# Editing a nanobody against a Sphingobacteriaceae PAS domain

The nanobody covered a mostly β-strand surface of a PAS domain-containing protein from Sphingobacteriaceae, along with adjoining loops and part of a helix. This surface mixed exposed backbone, hydrophobic side chains and several basic residues. Every structure and outcome here was computed, with each edit judged by a model's assessment of the predicted interface rather than by measurement.

Target sequence: MNKLSLSEPPTRPRGGIRWKPIGDSGSLDVDPRLMILDIDYTAAKLLNCDQRSVRGYNVWDVLCASLPAYHHQVVNAAITNRERRVIRTRLSGTNVPVFLTVVPKSNGCMNIMVSRIS

Starting nanobody: DVQLVESGGGLVQPGGSLRLSCAASGRTISNYIMGWFRQAPGKEREFVVAISSVRPIFDAVSLEGRFTISRDNAKNTVYLQINSLRPEDTAVYYCASNRDPDVYSEEYLKNLKYWGQGTLVTVSS

Here is the predicted structure of the unmutated complex.
């Protein structure tokens, strides 16, 4: 009964496996309410969004527009349930193959990376 | 139907390096994730590193990047380079694999389907 502040919720560490992408990747930082805190240039370019104007938007509203429907459920679940996942997918519209990496942080925030496969 | 055979284990001094090989047969590994695990005496098997068919690498954070995986699809073989060897790296090292999925989770990476019989690495002064 102690999730009323910015304090760390559980002491259990995140998973013990790190993903090491090869190639261009960008990232977004997401707050505990699932709102975008920041997005780097590469991620904004890959997701075809305005880097500055997406701050404060729900991250799923931005991602679902860029992801094929057959991966909507697994990505949305990873974000909402705070599950560490790496998803091999293709960006809608551009058909660029990417890895989407969801990394929950111990402070309640989340990092999401978008990495070109080729 | 994938058969995996590890080799290259042996006795090494602390601070040394060793390269393990895992030869696959029965199927080409071009669409397989390949990984290495280890089991020290009296301990549970632990994940070391894996490489997907499209090149991203997953490694155990606790191992501090001392373990490098590479694959050679033409030779149907995957390698593990172990650097800065420590006595606690003494273990049987296993190669493992499965067909590459769309979704990777820690649970998936720790529970691959096909396994070799292992090769012993002993680090002693």
């Amino acid at each position: 009964m102690n999730k009323l502040s910015l304090s760390e919720p559980p002491t259990r560490p995140r998973g013990g496996i790190r993903w090491k992408p090869i190639g261009d990747s960008g990232s977004l930082d997401v707050d505990p309410r699932l709102m975008i805190l920041d997005i780097d240039y590469t991620a904004a370019k890959l997701l075809n969004c305005d880097q500055r104007s997406v701050r404060g938007y729900n991250v799923w509203d931005v991602l679902c527009a860029s992801l094929p429907a057959y991966h909507h459920q697994v990505v949305n679940a990873a974000i909402t349930n705070r599950e560490r996942r790496v998803i091999r997918t293709r960006l809608s519209g551009t058909n660029v193959p990417v890895f989407l990496t969801v990394v929950p942080k111990s402070n309640g925030c989340m990092n999401i990376m978008v990495s070109r496969i080729s | 139907d994938v058969q995996l055979v590890e080799s290259g284990g042996g006795l090494v001094q602390p601070g040394g390096s060793l390269r393990l090989s895992c030869a696959a047969s029965g199927r080409t590994i071009s669409n397989y994730i390949m990984g290495w695990f280890r089991q020290a005496p009296g301990k549970e098997r632990e994940f070391v590193v894996a490489i997907s068919s499209v090149r991203p690498i997953f490694d155990a954070v606790s191992l501090e990047g001392r373990f490098t995986i590479s694959r050679d699809n033409a030779k149907n073989t995957v390698y593990l380079q172990i650097n800065s060897l420590r006595p606690e790296d003494t273990a049987v090292y296993y190669c493992a694999s499965n067909r590459d999925p769309d979704v990777y989770s820690e649970e998936y990476l720790k529970n691959l389907k096909y396994w070799g019989q292992g090769t012993l690495v002993t680090v002693s002064s």

Numbering runs sequentially along each chain, not by an antibody scheme. At the start, the binder's CDR2 lay along target R18 to K20, while its CDR3 followed target R85 to R88 and reached H71 and V74 on the helix. Both loops met target I17 and F99.

## V to I at position 103

Changing V to I at position 103 in CDR3 was predicted to be deleterious. The binder's valine had rested against target V74 and I87, whereas isoleucine met only V74, and binder V61 also lost contact with target G16. Both side chains are hydrophobic and β-branched, so the extra carbon may have been too much for the space between helix and strand. Valine was kept.

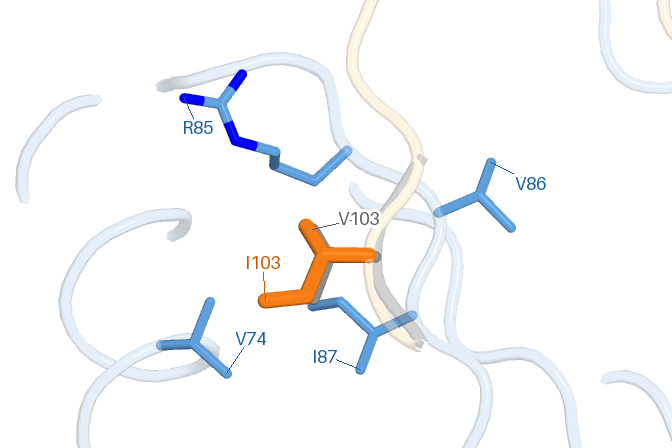
V to I at position 103 beside target V74, R85, V86 and I87, with the old side chain gray, the new one orange and target residues blue. Only one of the repeated predictions is pictured each time, with dashes for its possible hydrogen bonds; only those that persist from model to model count as bonds in the text.

## D to E at position 102

The edit D to E at position 102 in CDR3 was predicted to be neutral. Like aspartate, glutamate formed a hydrogen bond to target H71 and a backbone hydrogen bond with target R88, although it no longer lay snugly against the histidine. Either acid could apparently serve this site, and aspartate stayed.

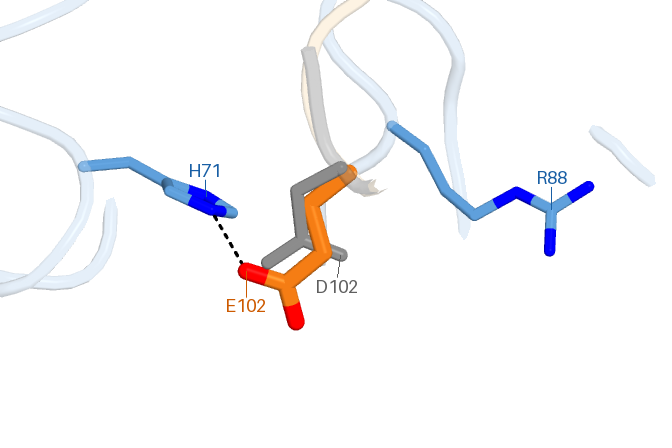
D to E at position 102, with target H71 and R88.

## D to R at position 102

With D to R at position 102, the nanobody was far less likely to bind, by the model. Aspartate had engaged target H71 and R88, but the arginine variant could not be placed reliably on the target. A long, positive side chain near R88 plausibly brought both repulsion and crowding. The edit was dropped.

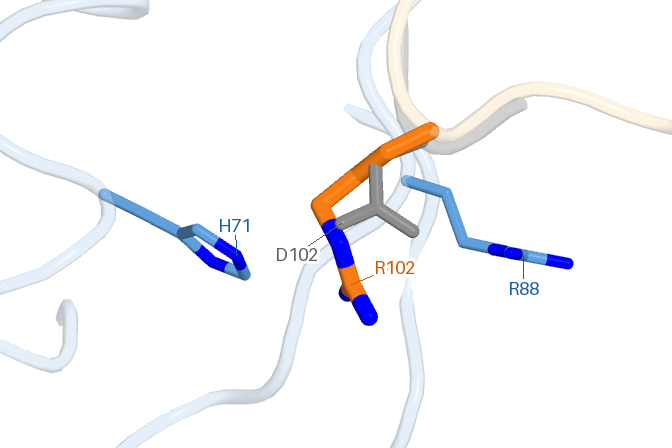
D to R at position 102, with target H71 and R88.

## R to G at position 55 and K to R at position 110

Predicted affinity increased when R to G at position 55 was combined with K to R at position 110. In CDR2, the glycine gave up most of the arginine's contact with target I22. In CDR3, the new arginine settled against target I17, which lysine had only grazed. Removing a positive charge near a basic surface may have helped, as may the fuller cover of I17, but neither edit was tested alone. This variant became the best design so far.

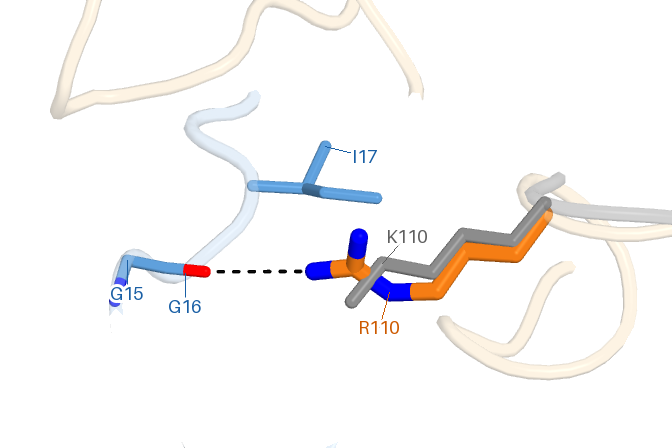
K to R at position 110, with target G15, G16 and I17.

## S to H at position 53 and I to L at position 57

Two CDR2 edits, S to H at position 53 and I to L at position 57, left predicted affinity about the same. Leucine preserved both of isoleucine's interactions with target K20, a backbone hydrogen bond and side-chain contact. Histidine found no lasting partner, whereas serine had hydrogen-bonded to target R88. Binder V54 and D100 also lost their links to R88, suggesting that these peripheral contacts were dispensable. Neither edit was retained.

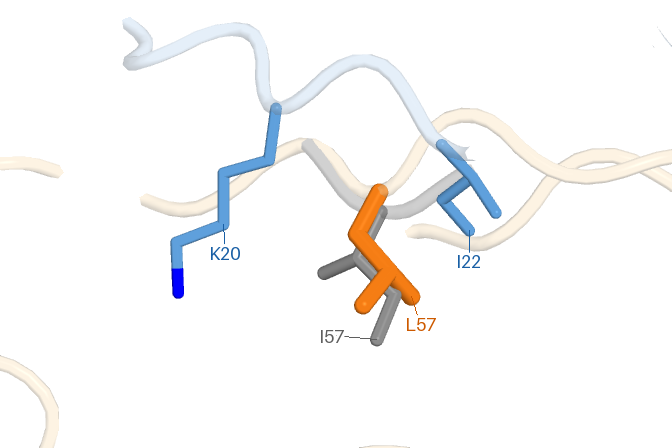
I to L at position 57, with target K20 and I22.

## V to S at position 54

The variant with V to S at position 54 was expected to bind about as well as the best design so far. Valine had touched target R88, F99 and I117, while the smaller, polar serine reached only F99. The hydrogen bond from binder S53 to target R88 disappeared too. Hydrophobic bulk at this part of CDR2 seemed to matter little, and valine remained.

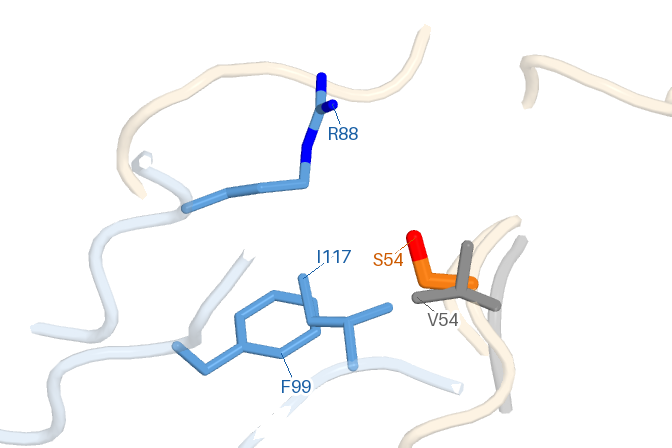
V to S at position 54, with target R88, F99 and I117.

## Y to F at position 104

Replacing Y with F at position 104 in CDR3 gave a weaker predicted binder. Phenylalanine kept the backbone hydrogen bond and side-chain contact with target V86 but lost target F99. Binder S53 again let go of target R88, though that had also happened in neutral variants. The tyrosine hydroxyl may therefore have helped to position the ring or extend its reach to F99. Tyrosine was kept.

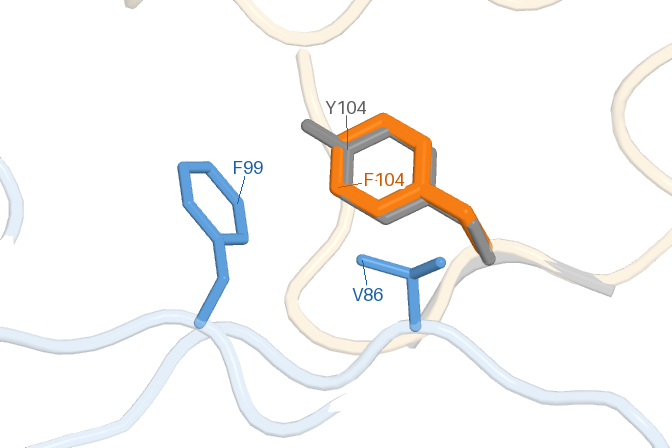
Y to F at position 104, with target V86 and F99.

## E to D at position 106

Shortening E to D at position 106 in CDR3 was predicted to be beneficial. Aspartate maintained glutamate's contact with target I17 and added a salt bridge to target R84. Since the charge was unchanged, the shorter side chain probably placed its carboxylate better. The edit joined G55 and R110 in the best design so far.

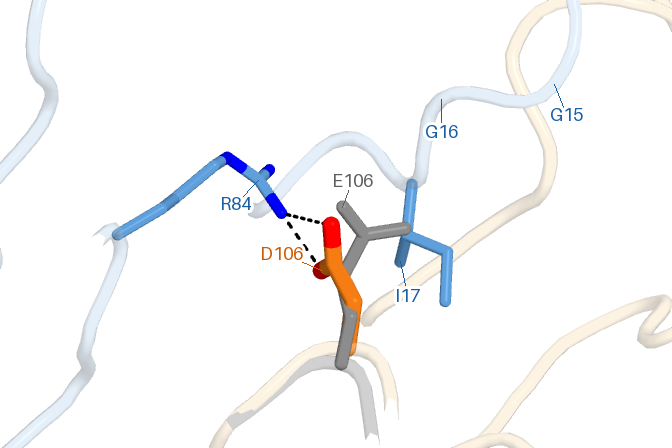
E to D at position 106, with target G15, G16, I17 and R84.

## D to Y at position 59 and P to E at position 101

Together, D to Y at position 59 and P to E at position 101 were neutral in the model. In CDR2, tyrosine traded aspartate's salt bridges to target R18 and K20 for contact with R18, W19 and K20, keeping the backbone hydrogen bond to R18. In CDR3, glutamate only brushed target R88, as proline had.

Nearby, binder P56 gained target I22 and I117, and binder F58 gained target F99. Against that, binder V54 lost target I117, binder D106 lost target I17, and the backbone bond between binder I57 and target K20 broke. Gains and losses may have cancelled, and neither edit was carried forward.

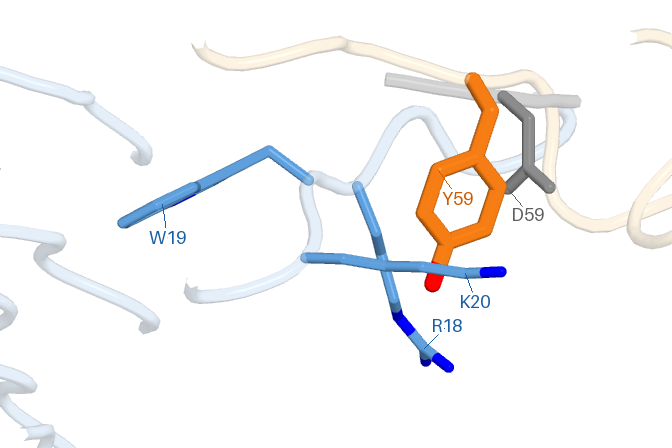
D to Y at position 59, with target R18, W19 and K20.

## S to N at position 105

Predicted affinity fell sharply with S to N at position 105 in CDR3. Both residues lay against target R85. Binder D102 gained a salt bridge to target R88, while binder V54 lost R88 and binder F58 lost target I17. These changes did not readily explain so large a drop, although the bulkier amide may have strained the loop beside the target strand. Serine stayed.

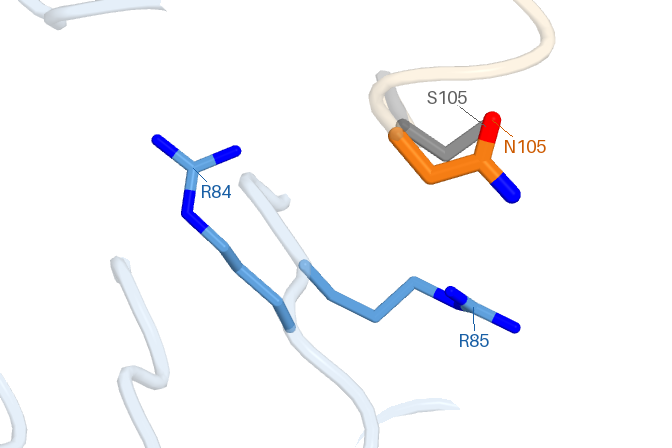
S to N at position 105, with target R84 and R85 and the old binder laid onto the new pose.

## D to M at position 102 and L to Y at position 109

A variant carrying D to M at position 102 and L to Y at position 109, both in CDR3, was expected to be a much weaker binder. Methionine still touched target H71 and kept the backbone bond to target R88, but the hydrogen bond to H71 was gone. Tyrosine met target I17 as leucine had, yet neighboring binder R110 lost that residue. Binder V103 shifted from target V74 toward R85, and binder V54 lost target R88. The missing acid or crowding at I17 could each have been responsible, and both edits were discarded.

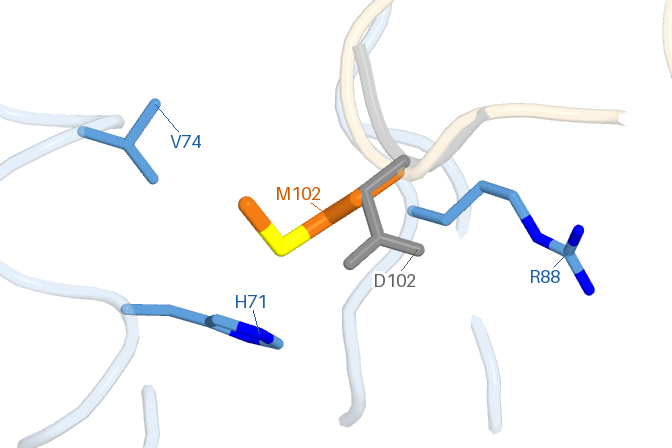
D to M at position 102, with target H71, V74 and R88 and the old binder laid onto the new pose.

## D to Y at position 106

The edit D to Y at position 106 was predicted to be strongly deleterious. Tyrosine kept contact with target I17 but gave up the salt bridge to target R84. Instead, it hydrogen-bonded to the backbone of target P10, T11 and R12 and leaned on R12 and P13. The pose shifted, bringing binder V61 to target I17 and binder S62 to target R14, while binder R110 lost I17. The new contacts apparently could not make up for the lost charge pair and altered fit. Aspartate was kept.

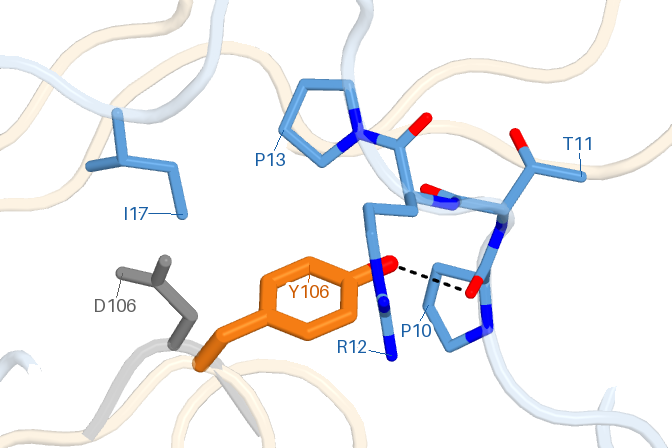
D to Y at position 106, with target P10, T11, R12, P13 and I17 and the old binder laid onto the new pose.

## V to Y at position 103

By the model, V to Y at position 103 made binding much less likely. Tyrosine retained valine's contacts with target V74 and I87 and added R85, so no lost partner explained the result. As with isoleucine earlier, the larger side chain may have fitted poorly between helix and strand. The edit was not adopted.

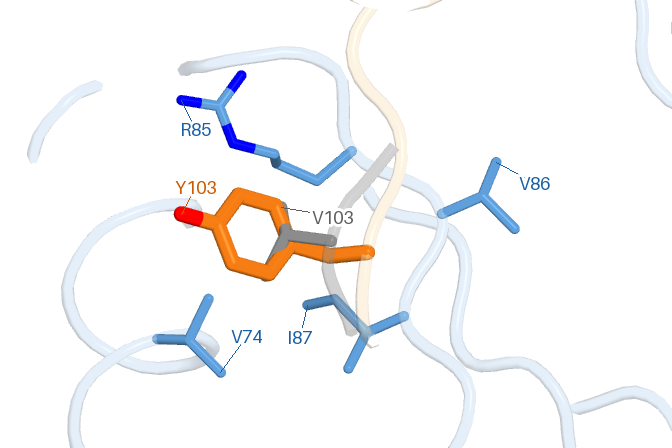
V to Y at position 103, with target V74, R85, V86 and I87 and the old binder laid onto the new pose.

## V to I at position 103, alongside G55, D106 and R110

Made on the best design so far, V to I at position 103 caused a large decrease in predicted affinity. This time isoleucine kept both target V74 and I87, while binder F58 lost target I17. The local contacts gave no explanation, but every enlargement tried here had fared worse, consistent with a tight size limit. Valine again remained.

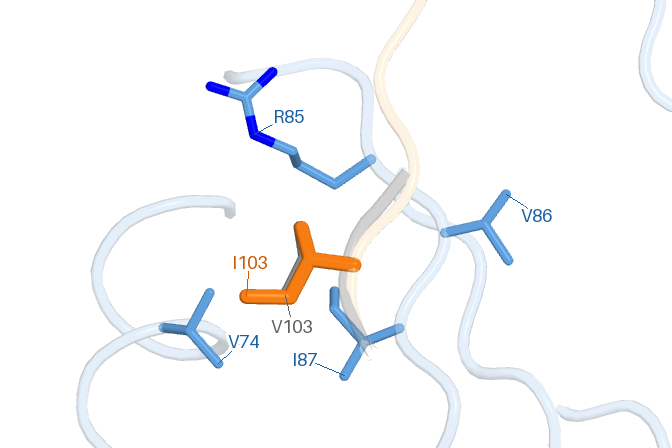
V to I at position 103, with target V74, R85, V86 and I87.

## D to E at position 100 and Y to D at position 104

Combining D to E at position 100 with Y to D at position 104 was predicted to be highly deleterious. Binder D100 had formed a salt bridge with target R88, and binder Y104 had covered target V86 and F99. With both CDR3 edits, the model found no dependable arrangement of the complex. Putting a charge against that hydrophobic patch was a plausible cause, though the longer acid at position 100 may have contributed. Both edits were dropped.

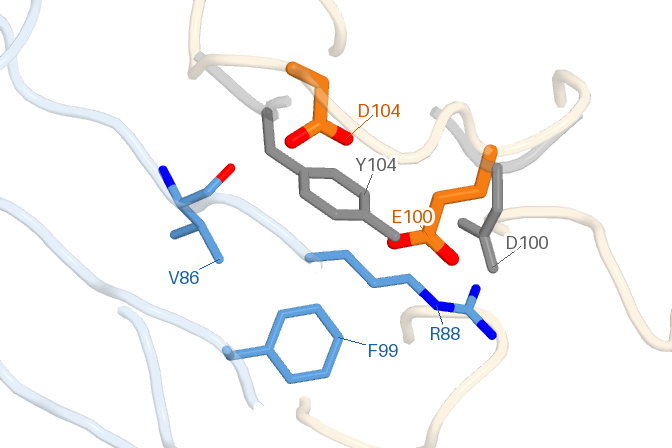
Y to D at position 104 and D to E at position 100, with target V86, R88 and F99 and the variant laid onto the earlier design's pose.

## P to G at position 56

With P to G at position 56 in CDR2, the nanobody was expected to be a stronger binder. Proline had sat against target W19 and F99, whereas glycine only skimmed target I22. Elsewhere, binder D102 gained contact with target R88. The contacts alone explained little, but a flexible glycine next to binder G55 may have let the loop settle more easily along the target strand. The edit was kept.

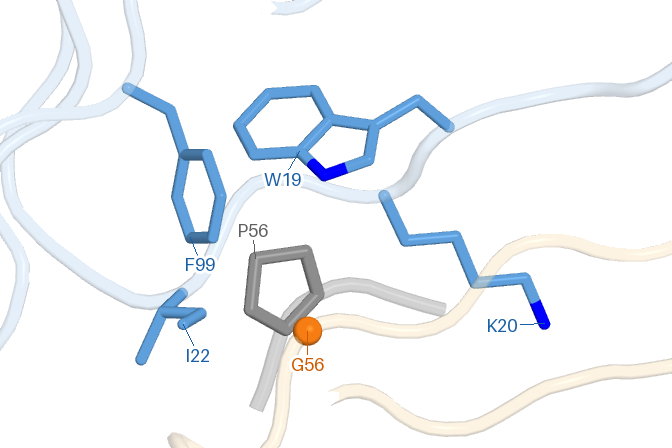
P to G at position 56, with target W19, K20, I22 and F99.

## The resulting design

The best design overall carried R to G at position 55, P to G at position 56, E to D at position 106 and K to R at position 110. It was predicted to bind far better than the starting nanobody, with a confidently modelled interface in which binder R110 also hydrogen-bonded to the backbone of target G15.

Final sequence: DVQLVESGGGLVQPGGSLRLSCAASGRTISNYIMGWFRQAPGKEREFVVAISSVGGIFDAVSLEGRFTISRDNAKNTVYLQINSLRPEDTAVYYCASNRDPDVYSDEYLRNLKYWGQGTLVTVSS

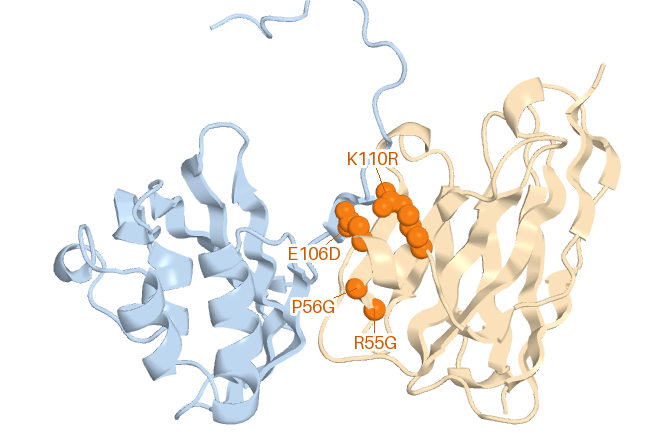
The whole final complex, with the target pale blue, the binder pale orange and side chains that differ from the start as orange spheres.

## What the predictions favor on this target

The predictions favored a binder that paired its backbone with two stretches of the target. Binder I57, D59 and V61 bonded to target K20, R18 and G16, while binder D102 and Y104 bonded to target R88 and V86. Binder F47, F58, L109 and R110 gathered around target I17, though these contacts were not tested individually.

CDR3 was the more demanding loop. The model preferred an acid at position 102 for target H71, valine at 103 for target V74 and I87, tyrosine at 104 for target V86 and F99, a small serine at 105 beside target R85, and aspartate at 106 for target R84. CDR2 tolerated changes at positions 53, 54, 57 and 59. It benefited from glycine at 56, and glycine at 55 was favored in combination with arginine at 110.

The predictions argued against a positive charge at binder position 102, added bulk at 103, 105 or 106, and even the removal of the hydroxyl at 104. Several variants gained contacts and still fared much worse, so close fit and well-placed charge appeared to matter more on this surface than touching more of it.